Mutational analysis of a minibinder against a glutathione transferase

Target, a glutathione transferase from Mesangiospermae: MVVKVYGPHCASAKRVLVCLVEKEIEFEVVPINVLKGEHKDPEYLKLQPFGNVPVIKDGDYTLYESRAIMRYYAEKYRSQGVELLGKTIEEKGLVEQWLEVEAHNFNPPAYNLVIHVLFPSLLVDGTPDPKVIEESEAKLVKVLNIYEERLSKNKYLAGDFFSLADISHLPFTDYIVNNMGKDYLIKERKNVSAWWDDISSRPSWNKILESYRPPV

Starting minibinder: GELSEEDYEFLRDRLREYFAFLDEKSFQSLLALFAEAFEDFFDDNGGPSREEKDRFIRRSAAEMADSLV

A model of the two together, with the target as the first chain:
């Protein structure tokens, strides 16, 4: 049975795809043509009521939200591929903690920077606001300083093991480093920089980047 | 309908603006998808104005951008 991953190869979808590769789970991407409004079709909205991507189908089972999908597959396939949830309840607690830090502290300022710098068409008048960029960067700096301290004592965010908490950062950190002219945010922090070099060099990430280039 | 050279260049130039960060291979794939959708929009012999074409491109670019984030 092949897992179907619905949606274009967006940032959120890349979290799922890297997780599936790390867990050695076979999958197939099913395109959603957003230019024809397929993400808003009544049938698609039955799968994802917010009209977002990605969605997975695994036989009759449907799940959306990239971070939930990662947790589902990391748990379902604990015995194969890379262990992504830690080996103890305490390590799993830290994985969950750092996933929540990513979702609530890292992602919002990173998202604001990405849309203002790379995707101004998403802005109300199409014009980047320098004040929002400055404020979002300042918030992200605070988050990255916390990461710097954490990574001075641990190889990865959740501990001395690679996990979903690291995977969740891959897509937006990639935008920051490689597309926005803001790689200094990562590289001027010695331990954050080493962490990024490590996680971004993984075969899983490079396979997904090579295989599923934007826009589809 | 096949796009006129003028319409295709207009589309390409606007998409370069919205997706400046894409490498050339990815940009050409994006342009091909938009060109197909743009042809469907222009299938009406009365044809949209330059302003209507620009609005369609901008809205379609926003939908694509949203899917990439």

All structures and binding outcomes described here were predicted computationally, and none was measured experimentally.

1. L68M changed a leucine in binder helix 3 that lay against target F119, P214 and P215 and hydrogen-bonded through its backbone to A11 and Y175. The mutation was predicted to be beneficial and was kept. Methionine preserved these interactions except the contact with P215. Its flexible chain may have fitted more easily, but the contacts alone did not explain the gain.

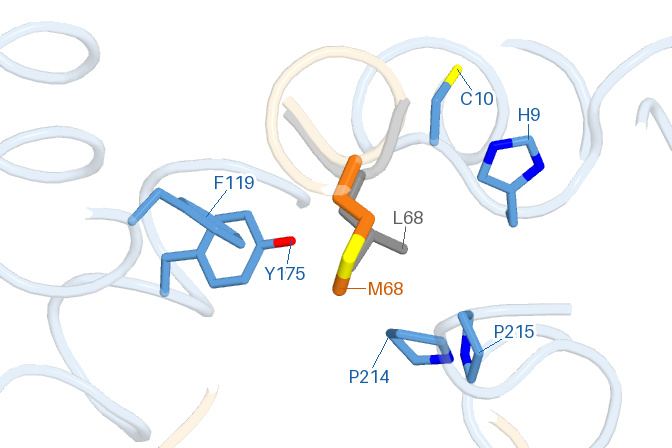
L68M, with the old side chain in gray, the new one in orange and target residues including F119, Y175, P214 and P215 in blue. Dashes in these pictures mark polar contacts in a single prediction; the discussion ignores those that don't recur across predictions.

2. V69M replaced the binder's C-terminal valine, which sat among the target aromatics Y111, F119 and F172. The predicted effect was neutral, and valine stayed. Methionine additionally reached target V114 and formed backbone hydrogen bonds with S12, suggesting that these extra interactions were not enough to improve the interface.

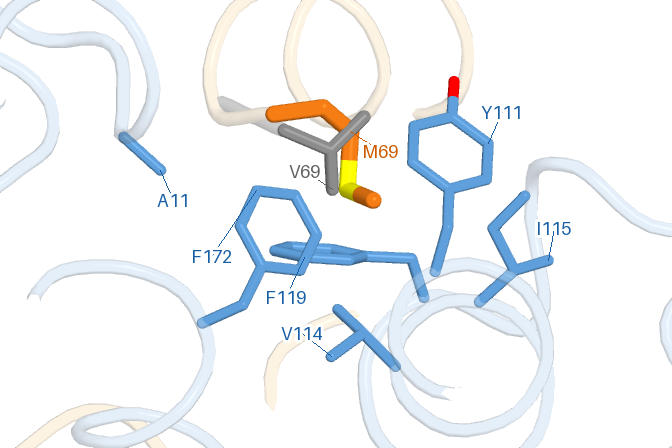
V69M near target Y111, V114, F119 and F172.

3. F21M, S26M and V69W were combined. Binder loop residue F21 had contacted target L118, F119, Y175 and N179; S26, in helix 2, had hydrogen-bonded to the target P214 backbone; and V69 had occupied the aromatic pocket. The mutant was predicted to bind far worse and was discarded. It could not be placed reliably on the target. Tryptophan may have overfilled the pocket, although either accompanying mutation could also have been responsible.

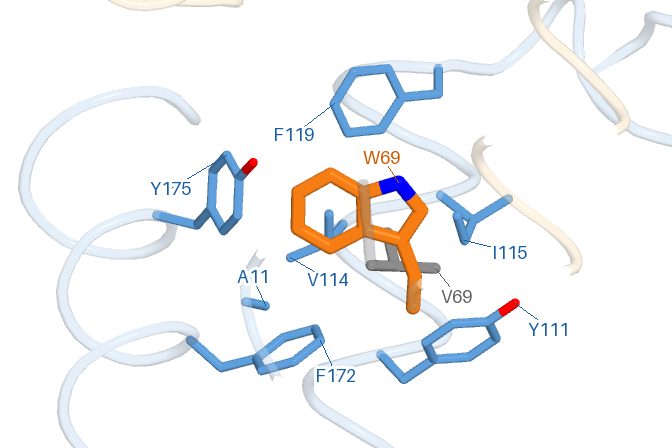
V69W near target Y111, F119, F172 and Y175.

4. K25R, S26D and V69L altered a helix 2 lysine that grazed target R213, the serine bonded to target P214, and the terminal valine in the aromatic pocket. Predicted binding improved, making this the best design so far. Binder D26 formed a salt bridge with R213, while R25 lay against that arginine despite their like charges. L69 added contact with target I115 and backbone hydrogen bonds to S12. Charge pairing and fuller hydrophobic packing were both plausible contributors.

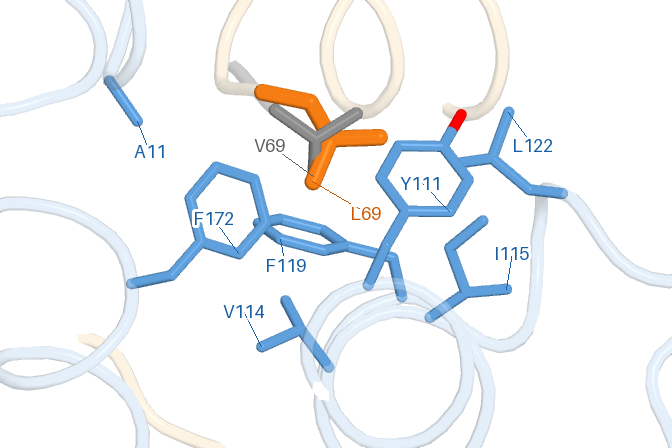
V69L near target Y111, I115, F119 and F172.

5. F19I and A62R replaced a binder loop phenylalanine resting on target F119 and a helix 3 alanine touching target S121. The pair was predicted to be strongly deleterious and was dropped. No dependable binding mode emerged. Loss of aromatic packing, or a long charged side chain in a space suited to alanine, might have disrupted the fit.

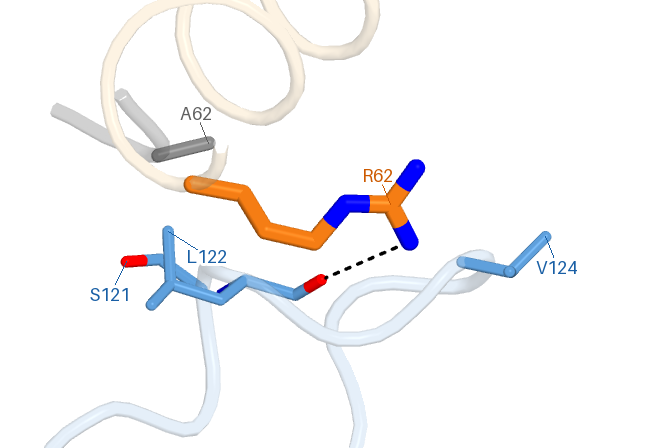
A62R near target S121, L122 and V124.

6. L69A shortened the binder leucine that contacted target Y111, I115, F119 and F172 and hydrogen-bonded to S12. This mutant was predicted to bind worse, so leucine was retained. Alanine touched only F119 and lost the S12 bonds, while binder A62 and D66 gained contact with target L122. The pocket apparently needed more nonpolar bulk than a methyl group supplied.

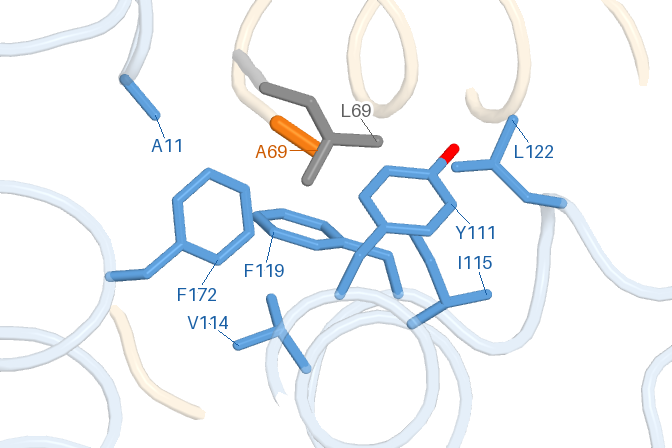
L69A near target Y111, I115, F119 and F172.

7. A62W and A65D changed two alanines in binder helix 3, the first adjoining target S121 and the second target F119 and L122. Binding was predicted to be far worse, and neither mutation was kept. The modelled complex was too uncertain to assign contacts. Crowding by tryptophan and burial of aspartate against a hydrophobic surface were both possible causes.

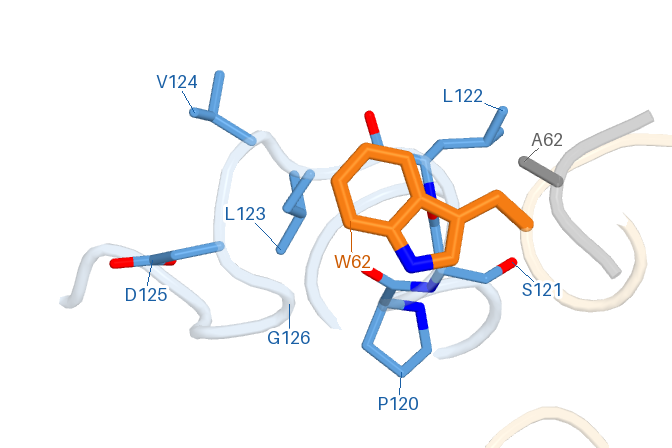
A62W, overlaid on the earlier design's pose, near target S121, L122, L123 and V124.

8. E63I and D66Q removed two acidic side chains from binder helix 3. E63 had formed a hydrogen bond with target H39 and a salt bridge with K40, whereas D66 had only brushed target Y111 and L122. The combination was predicted to be beneficial and was carried forward. I63 rested against target V34, and Q66 hydrogen-bonded to Y111. Nonpolar packing or a lower cost of shedding water may have outweighed the lost polar interactions, but neither mutation could be credited alone.

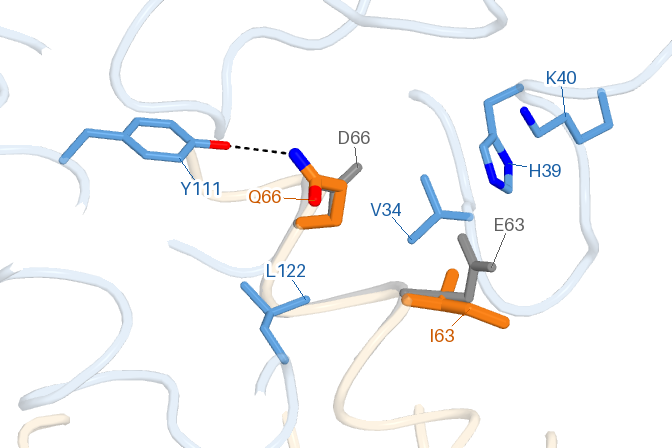
E63I and D66Q near target V34, H39, K40, Y111 and L122.

9. I63V trimmed the binder isoleucine lying against target V34. It was predicted to be neutral and was not adopted. Valine still reached V34, although binder F21 lost contact with target Y175. Either branched hydrophobic residue therefore seemed adequate at position 63.

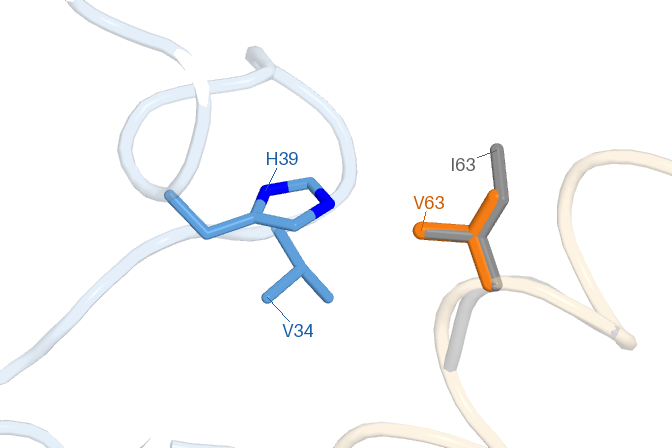
I63V near target V34 and H39.

10. Q66L replaced the binder glutamine that hydrogen-bonded to target Y111. Predicted binding was essentially unchanged, and glutamine remained. Leucine made only glancing contact with target Y111 and L122, and binder R58 no longer lay against target D125. The Y111 hydrogen bond thus appeared dispensable.

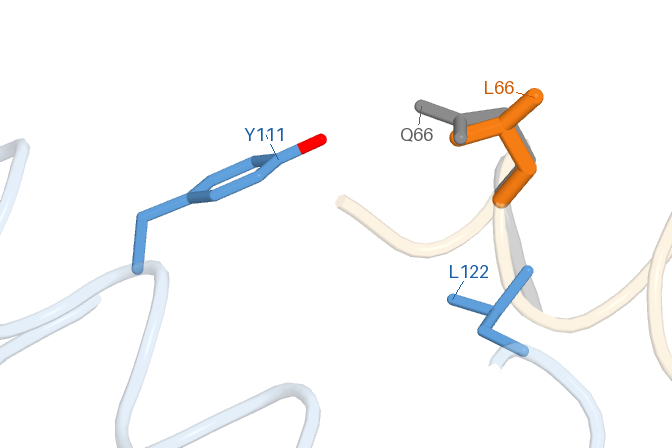
Q66L near target Y111 and L122.

11. I63V, Q66N and L69I made conservative changes to the binder residues facing target V34, Y111 and the aromatic pocket, respectively. Together they were predicted to be deleterious and were set aside. V63 kept its contact, but N66 lost the Y111 bond, I69 no longer reached target I115, and binder R58 lost a hydrogen bond to the target L123 backbone. Since I63V alone had been neutral, the shorter amide or the altered branching at position 69 seemed the likelier cause.

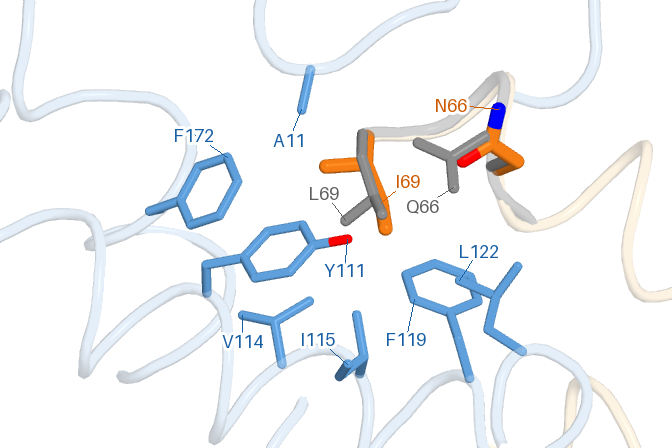
L69I and Q66N near target Y111, I115, F119 and L122.

12. F21T, D26E and M64Y were introduced together. Binder F21 had covered target L118, F119, Y175 and N179, D26 had paired with target R213, and M64 in helix 3 had nestled against target V34, L35 and P215. The mutant was predicted to bind much worse and was rejected. Its position on the target was unresolved. Removing the ring at position 21 or adding a rigid one at 64 may have spoiled packing, and an effect of the longer acid could not be excluded.

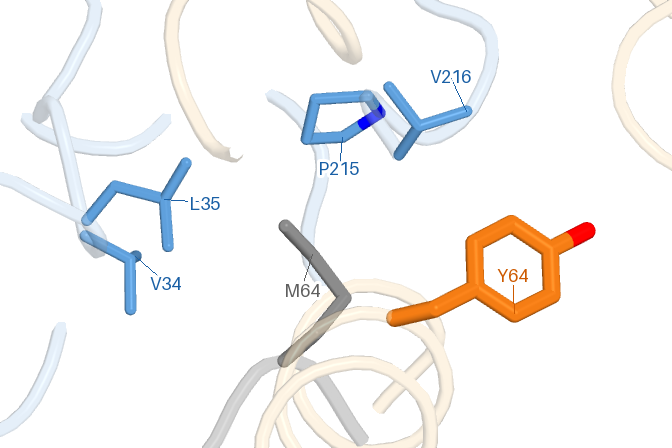
M64Y near target V34, L35, P215 and V216.

13. R25E, D26S and L69V reversed one binder charge and restored two starting residues. In the best design so far, R25 formed a salt bridge with target E210, D26 paired with target R213, and L69 filled the aromatic pocket. The predicted effect was strongly deleterious, and the mutations were dropped. E25 paired with R213 instead of E210, S26 regained its bond to target P214, and V69 lost target I115 and S12. Binder L33 also separated from target P215, and R58 from target L123 and D125. The decline was consistent with undoing the gains of mutant 4, though no single cause was isolated.

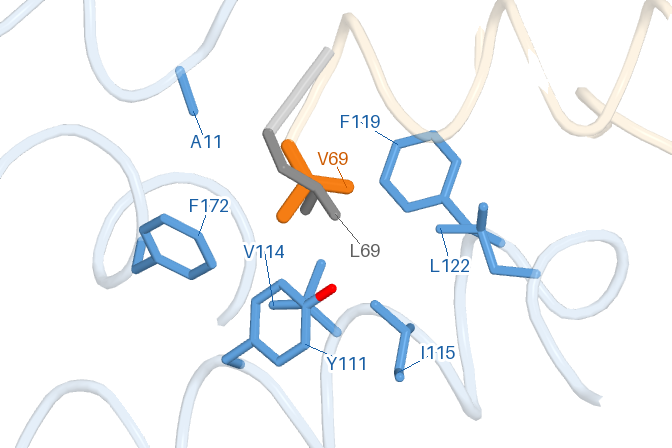
L69V near target Y111, I115, F119 and F172.

14. Y18E, L30I and M68R altered one residue in each binder helix. Y18 had touched target S121, L30 target P215, and M68 target F119 and P214. Far worse binding was predicted, and the mutant was discarded. E18 only skimmed the target, I30 shifted to target V216, and R68 kept its backbone hydrogen bonds but lost P214. Binder F21, L33 and R58 also lost interactions, while E36 gained contact with target K36. Placing charges at packing positions was a plausible cause.

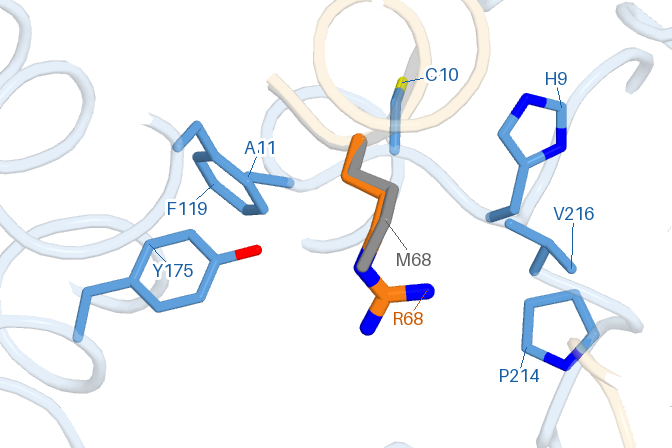
M68R near target A11, F119, Y175 and P214.

15. L33H, R58T and L69H were combined. Binder L33, in helix 2, had contacted target L35, P215 and V216; R58, in helix 3, had hydrogen-bonded to the target backbone at L123 and V124 and touched D125; and L69 had filled the aromatic pocket. The set was predicted to be highly deleterious and was not retained. No reliable bound arrangement was obtained. Polar histidines probably suited the hydrophobic sites poorly, and threonine may have been too short to replace arginine.

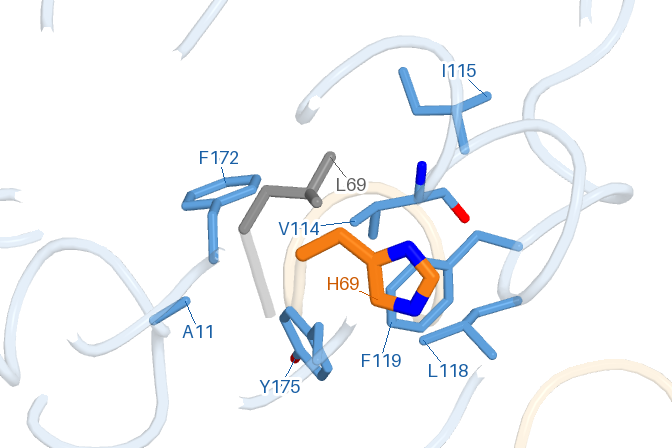
L69H, overlaid on the earlier design's pose, near target I115, F119, F172 and Y175.

The best design overall carried K25R, S26D, E63I, D66Q, L68M and V69L. It was predicted to bind far better than the starting design, with a confidently modelled interface.

Final sequence: GELSEEDYEFLRDRLREYFAFLDERDFQSLLALFAEAFEDFFDDNGGPSREEKDRFIRRSAAIMAQSML

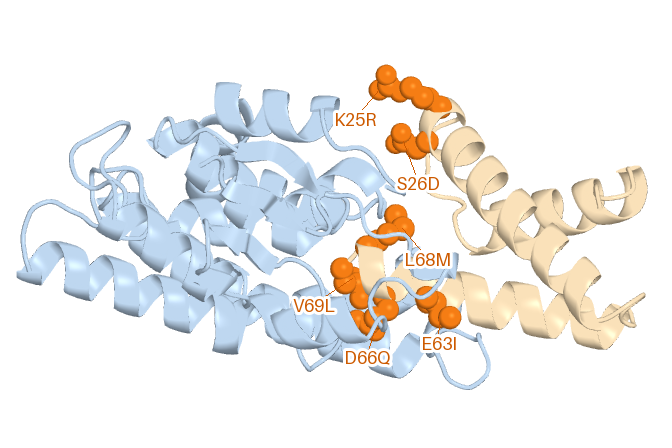
The final complex, with the target in pale blue, the binder in pale orange and side chains differing from the start as orange spheres.

Overall, the predictions favored hydrophobic packing around target F119, supplied by binder F19, F21, A65, M68 and L69. Single mutations supported methionine over leucine at position 68 and leucine over alanine at 69, while the backbone of these residues bonded to target A11, S12 and Y175. Binder L30, L33, M64 and isoleucine or valine at 63 covered another nonpolar surface, formed by target V34, L35, P215 and V216. The favored polar arrangement paired binder R25 and D26 with target E210 and R213, and R58 with the target backbone; position 66 accepted glutamine or leucine. The predictions disfavored shrinking L69 and, on evidence from combined mutations only, removing the aromatic rings at binder positions 18, 19 and 21, adding bulk at 62, 64 or the terminal pocket through large or ring-bearing residues, and placing charged or polar side chains at 33, 65, 68 or 69.